Editing a minibinder against a Bacteroidales ATP-grasp protein

A leucine projecting from a surface loop was the landmark of the binding site on the target, an ATP-grasp domain-containing protein from Bacteroidales. All structures and binding effects described here were predicted by computation, and none was measured.

Target sequence: MKQRITILMLGGGRRVSMAELLKESGKRLGAEVQVVGYELITKVPLASAGKVVQGLAWDDPRVEDDVVRVAQEQEADILIPYSNAAVEVAAKVKSRLPDTFSPVCDADTAAVFFDKLEAAKAFKAAGMPIPRTYSVLNAELPAIAKPRHGRFSRGIKVFTNMDDLMQLKNIKDYLIQAYIPNHKEYTVDCYVTQSGEVLCKVPRLRLEISGGESTRAVTCRLPELQKMAGDVIEAFKLRGLVNIQYLYDEDRDRYLLMEVNPRLASGVVCSIRAGAPIPDYIIGESLGIPLHACDDWCDNTLMTRYWKEVIFYNS

Starting minibinder, 64 residues: GEEEYEKLNEEELIALLYAFQDIQQNGDFTPEGREEFEEEFKEFRKFLIKWRERFLRRERRRRR

Computed backbone of the complex, before any changes:
Amino acid sequence: MKQRITILMLGGGRRVSMAELLKESGKRLGAEVQVVGYELITKVPLASAGKVVQGLAWDDPRVEDDVVRVAQEQEADILIPYSNAAVEVAAKVKSRLPDTFSPVCDADTAAVFFDKLEAAKAFKAAGMPIPRTYSVLNAELPAIAKPRHGRFSRGIKVFTNMDDLMQLKNIKDYLIQAYIPNHKEYTVDCYVTQSGEVLCKVPRLRLEISGGESTRAVTCRLPELQKMAGDVIEAFKLRGLVNIQYLYDEDRDRYLLMEVNPRLASGVVCSIRAGAPIPDYIIGESLGIPLHACDDWCDNTLMTRYWKEVIFYNS
Amino acid sequence: GEEEYEKLNEEELIALLYAFQDIQQNGDFTPEGREEFEEEFKEFRKFLIKWRERFLRRERRRRR
């Protein structure tokens, strides 16, 4: 009889492909993977690939207890968070779920990256190259203003006029940086074991972005960027699922660190299908089997996304 | 006024900008009071632009 592995996905309601990849990995490892989603609403695309349990909002003061309850009731072997808020919850409940593997860093480590202004300070203090970061008074134009706690590129604005910038409502809640007009955006998908071994670092160029998510991306073998990502992992002691976003400044020929997301990127399917065995790392680490670093993934693997529907009849 | 703003350092000017924005967003105004506030805030922003231009010129010279 194959071992059954239950994976609780926190906030992955649209991540049907990732659920499928986890099931494929289970088959390769001799396990039957079952996916359970934790969502505010249960009629989400993930329901086509698993069970979906109704949960609480991430800012509900009861959410930690509720995630523990659901993980125990579902007999979750693995807990995978899909948002920054879900990472925070997963990290905080880790000690209350000793039989559940969570490929996440410590809550204190993850929290560094949730506030973009605090993250930028930490990056600079660690000697990482970042876009120039300004106060509102010393900003040079054009400047980009990013909400400190924003997501999906919401609320990001570019300013070419100081009076407009000074009238940005709640400007103290923004990170203000140099706007880099001629740029490319990269994500480096990484897996780091809980002991600190870096098993993969997969750069991909973000070719098309919609709603803050990559809809077209291509893997790129970029040794300089892979080294820079390794330095970030070491400096911040990152563990588990990580994606690191860089901006390549075409005018100055250099990479600038933009974000560290202590979780899977939405576009990780590109890296996985290129040959980075991230699902095998998640399941294999949870099973305590030997894991091997991978750097032989295929560059020039192009991912493009399309619309697909999940239909709920008689709702 | 501008004389009072000239006495403030960078940190104090930024704090004042935040205070103007807080009052703008949360203040309990008559229409006439709001118009007066908005004019004062506009004058403050004009002062900040001049202050910033002097600051940036000094910073560029130091970077030489």

That leucine, target L137, lay among binder L13 and I14 from helix 2 and L48, W51 and R52 from helix 3. Nearby, binder Q21 hydrogen-bonded to the backbone of target M166, L168 and I171, and binder R45 formed a salt bridge with target D163. Each round edited the parent sequence, meaning the best design so far, and was judged against it.

Round 1 tried G33S in helix 3, and as a result predicted affinity was neither gained nor lost. Neither glycine nor serine had a lasting contact with the target, which probably explained the indifference. The edit was not kept.

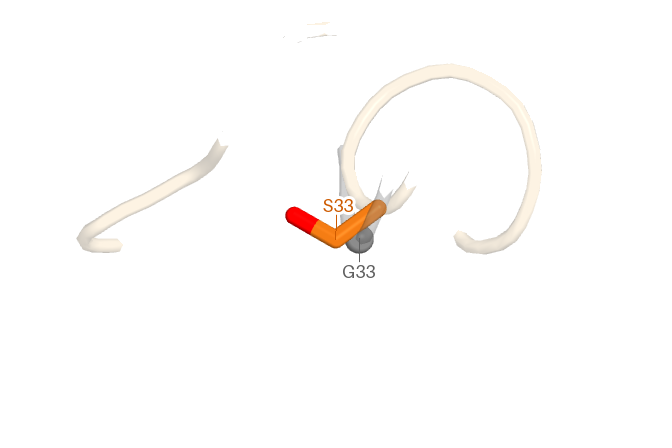
G33S, with the old side chain gray and the new one orange; target residues, blue in other close-ups, are too distant to appear. Throughout, dashed lines are the polar contacts of just the one model drawn; the description keeps to bonds found in a majority of the models.

With R45H in round 2, predicted binding weakened. Arginine had paired with target D163 and lain against M166 and Q167. Histidine retained M166 and hydrogen-bonded to its backbone, but lost the other partners. A shorter, mostly neutral side chain seemed ill suited to this target helix, and R45 stayed.

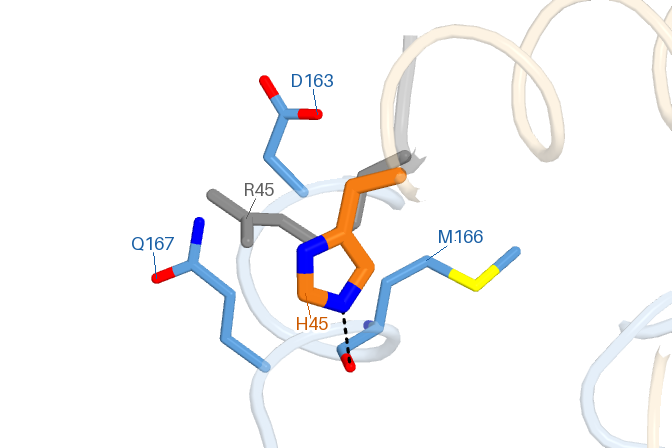
R45H beside target D163, M166 and Q167.

R52H, in round 3, was a probable improvement in modelled binding. Histidine preserved the hydrogen bond to the backbone of target A139 and the contact with M162, while trading L137 for N138. The compact ring may have fitted this loop better, although contacts also shifted elsewhere, including loss of the binder's R45 salt bridge. R52H entered the parent sequence.

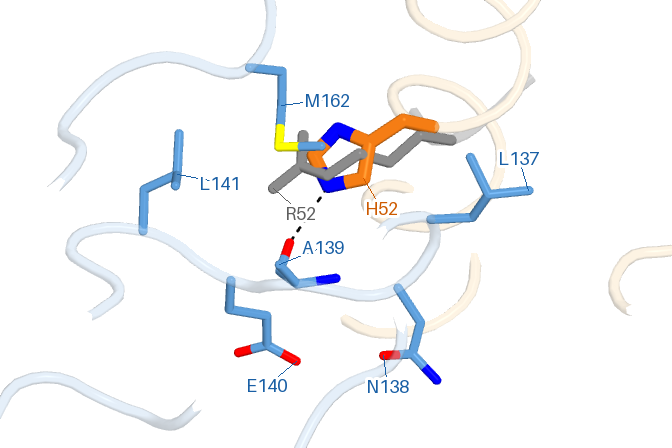
R52H among target L137, N138, A139, E140, L141 and M162.

In round 4, the sequence containing W51F was predicted to bind more loosely. Both rings rested against target L137, so the contacts alone did not explain the loss. The larger tryptophan may have covered the leucine more fully, and it was retained.

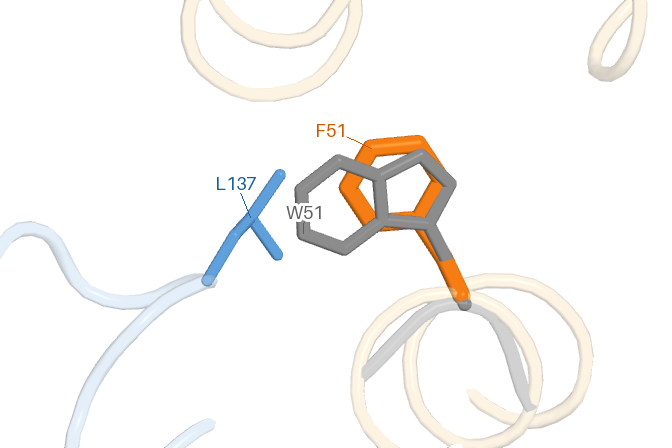
W51F next to target L137.

As a result of Y18F in round 5, computed affinity was essentially unchanged. Phenylalanine met target I171 and K172 just as tyrosine had, suggesting that the hydroxyl contributed little at this helix 2 position. The parent sequence kept Y18.

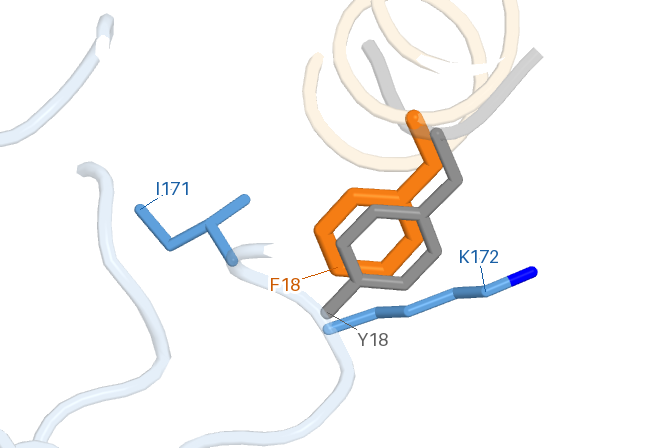
Y18F with target I171 and K172.

With E10S/L17F in round 6, predicted binding held steady. In helix 2, serine gave up glutamate's hydrogen bond to target S135 and only grazed L137, while phenylalanine extended the reach of position 17 from target V136 to M166 and I171 as well. A loss and a gain may have cancelled, but neither edit was tested alone, and neither was carried forward.

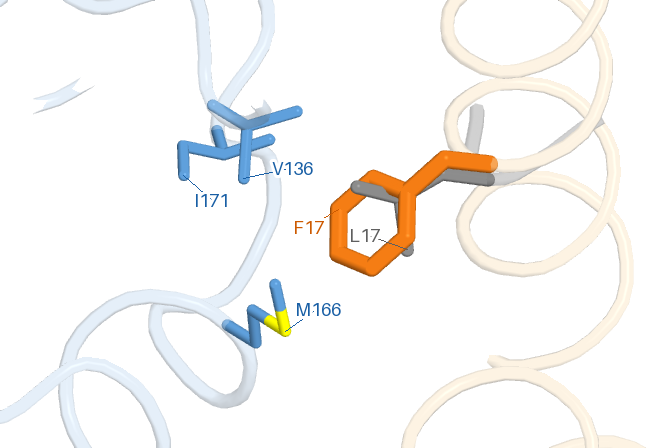
L17F with target V136, M166 and I171.

R45K, in round 7, was a probable wash for modelled binding. Arginine, which lacked its salt bridge in this parent sequence, had touched target M166 and Q167. Lysine stayed against M166 and hydrogen-bonded to Q167. Taken with the histidine result, this suggested a preference for a long, positively charged side chain. R45 remained.

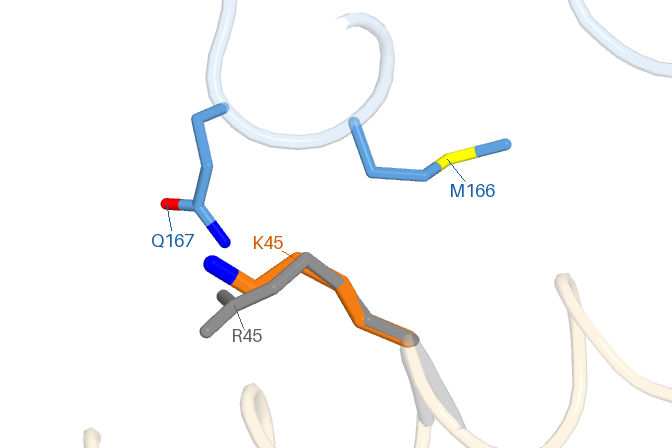
R45K beside target M166 and Q167.

The round 8 sequence, containing Q21F, was predicted to bind far more loosely. Glutamine had hydrogen-bonded to the backbone of target L168, N170 and I171. Phenylalanine lay against Q167, L168 and I171 but could make no such bonds, and probably covered polar backbone groups without satisfying them. The edit was discarded.

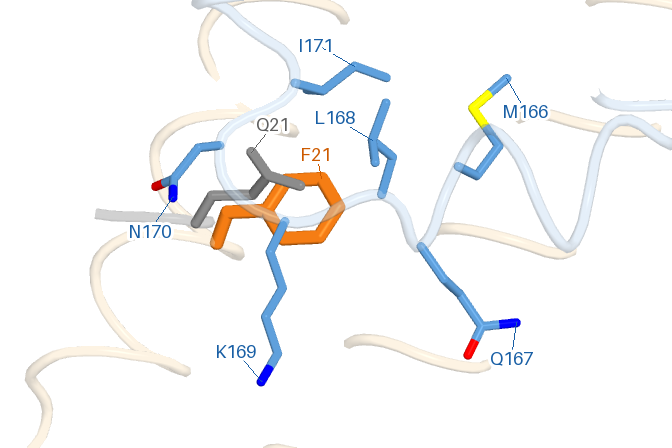
Q21F along the target stretch from M166 to I171.

As a result of Y18L in round 9, some predicted affinity was lost. Leucine scarcely reached target I171 and K172, and binder Q21 lost its backbone bonds to N170 and I171. A new Q21 bond to target M166 and the return of the binder's R45 salt bridge did not compensate. Since phenylalanine had been tolerated, an aromatic ring seemed to help support this loop, and Y18 stayed.

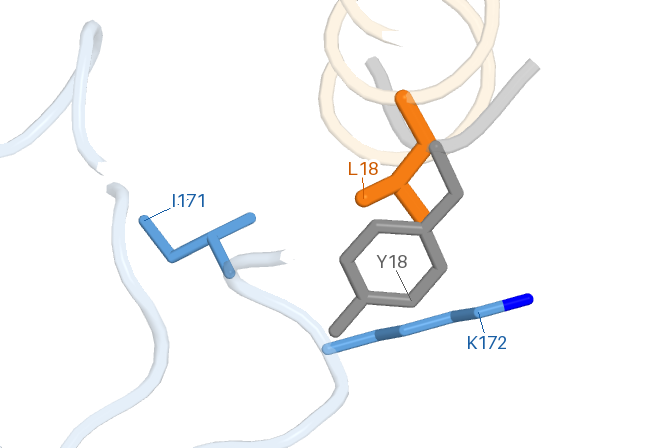
Y18L with target I171 and K172.

With E10M/F41W in round 10, predicted binding improved. Methionine surrendered the hydrogen bond to target S135 but lay along both L137 and N138. In helix 3, tryptophan brushed target M166 and Q167, where phenylalanine had made no lasting contact. Among other shifts, binder I14 reached target S135 and binder R45 regained D163. Added nonpolar coverage may have helped, though the credit could not be divided. Both edits joined the parent sequence.

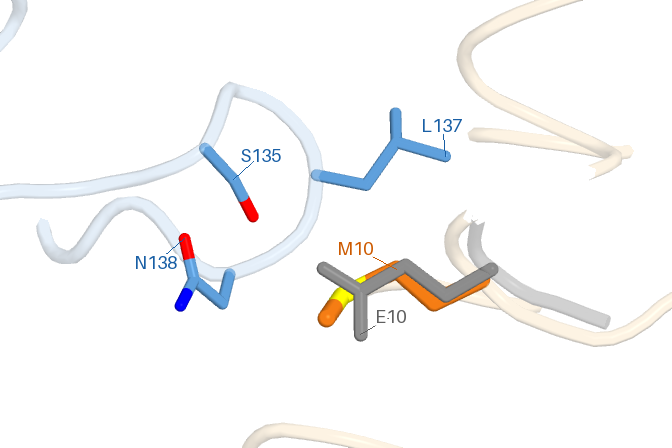
E10M beside target S135, L137 and N138.

I14Q, in round 11, probably made no difference to modelled binding. Glutamine kept isoleucine's contacts with target S135 and L137 and added hydrogen bonds to S135 and the backbone of V136 and L137, while binder L13 lost touch with L137. The new bonds may only have repaid the cost of stripping water from an amide. I14 was retained.

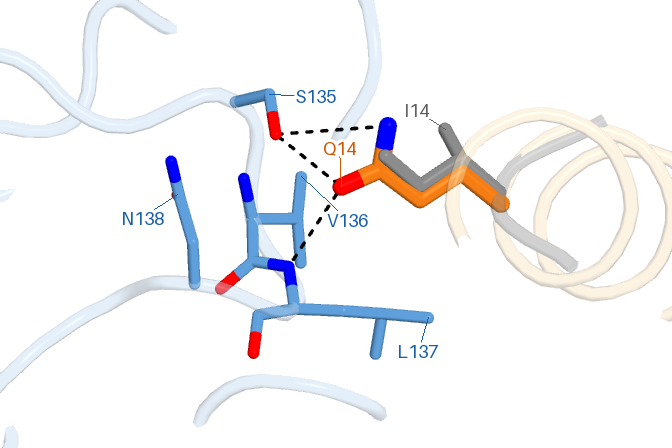
I14Q against target S135, V136, L137 and N138.

In round 12, the sequence containing L17F/F55L was predicted to bind much more loosely. F17 engaged target V136, M166 and I171, where leucine had made only glancing contact, and L55 still met target N138. Binder L13, however, lost target L137, and binder I14 lost S135. The earlier tolerance of L17F cast suspicion on F55L, but the parent sequence and partner edit differed, so the cause remained unresolved. Both edits were dropped.

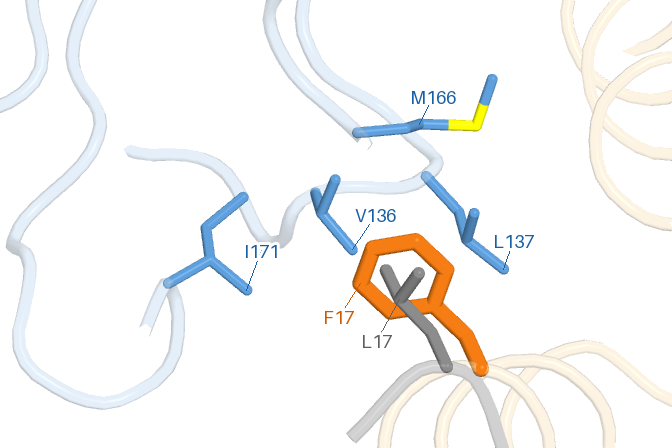
L17F among target V136, L137, M166 and I171.

As a result of Q25A in round 13, expected affinity neither rose nor fell appreciably. This helix 2 glutamine had only skimmed target N170, so alanine, which made no lasting contact, apparently sacrificed little. The parent sequence stood.

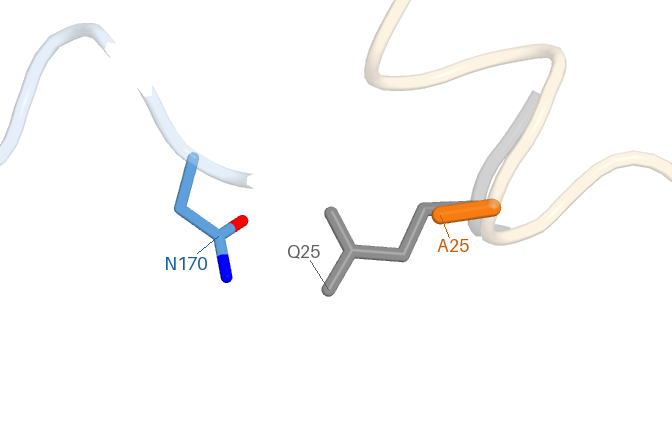
Q25A near target N170.

With Q25L/L48M in round 14, computed binding held steady. L25 found target K169, and M48 touched target L137 and M166 just as leucine had. A peripheral contact and a conservative hydrophobic exchange seemed to offer no net benefit, and neither edit was adopted.

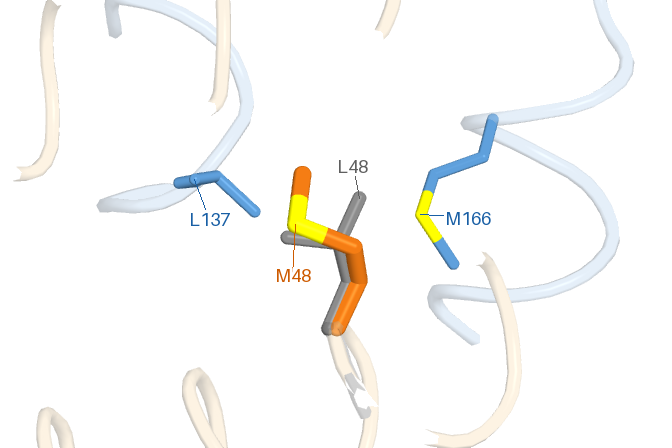
L48M with target L137 and M166.

Y18W/I49K, in round 15, was a probable impairment of modelled binding, and a large one. Tryptophan kept target K172 but lost I171. Lysine hardly reached target M166, whereas isoleucine had rested against both D163 and M166. Either loss of close fit could have been responsible, and the pair was rejected.

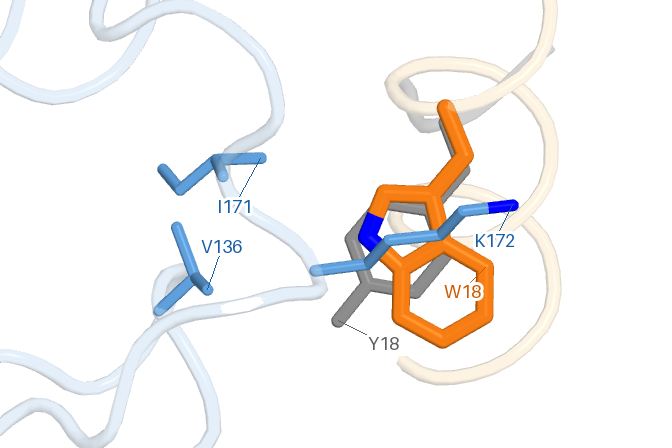
Y18W near target V136, I171 and K172.

The round 16 sequence, containing L48G, was predicted to bind more tightly. Glycine left only a trace of leucine's contacts with target L137 and M166, while binder L17 gained M166 and binder M10 lost L137. These changes did not readily explain the gain, particularly as glycine usually destabilizes a helix. Removing the bulk shared by leucine and methionine may have let neighboring side chains settle. The edit was kept.

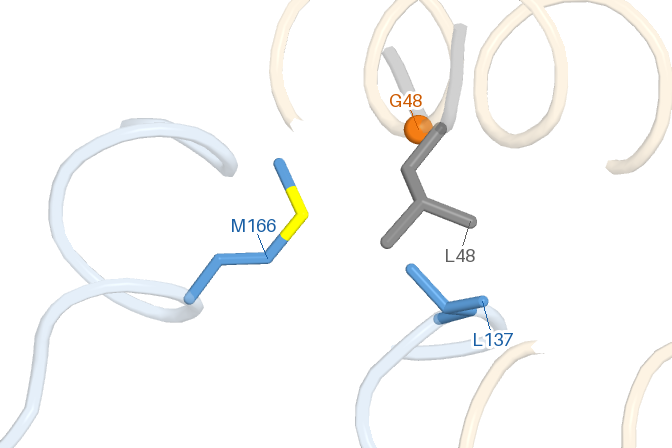
L48G with target L137 and M166.

The best design overall thus carried E10M/F41W/L48G/R52H. It was predicted to bind far better than the starting design, and its interface was modelled with confidence.

Final sequence: GEEEYEKLNMEELIALLYAFQDIQQNGDFTPEGREEFEEEWKEFRKFGIKWHERFLRRERRRRR

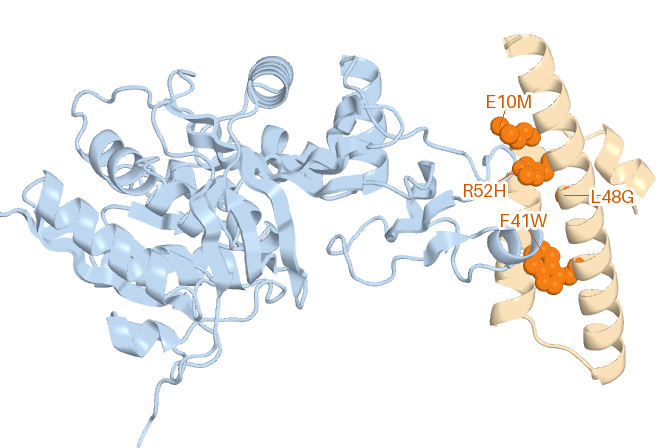
The whole final complex, with the target pale blue, the binder pale orange and the side chains that differ from the start as orange spheres.

For this target, the predictions favored a binder that surrounded the L137 loop with mostly nonpolar side chains: M10, L13, I14 and L17 from helix 2, and W51 and F55 from helix 3. Tryptophan was preferred to phenylalanine at binder position 51, histidine to arginine at 52, where it bonded to the backbone of target A139, and glycine to leucine at 48. M10 and W41 were supported only as a pair.

Along the target stretch from D163 to K172, the predictions favored glutamine at binder position 21 to hydrogen-bond with the backbone, tyrosine or phenylalanine at 18, and arginine or lysine at 45. The edits tried at binder positions 25 and 33 made little difference. The predictions weighed heavily against phenylalanine at 21 and the combinations L17F/F55L and Y18W/I49K, and also against leucine at 18 and histidine at 45. Added contacts alone were no reliable sign of tighter predicted binding.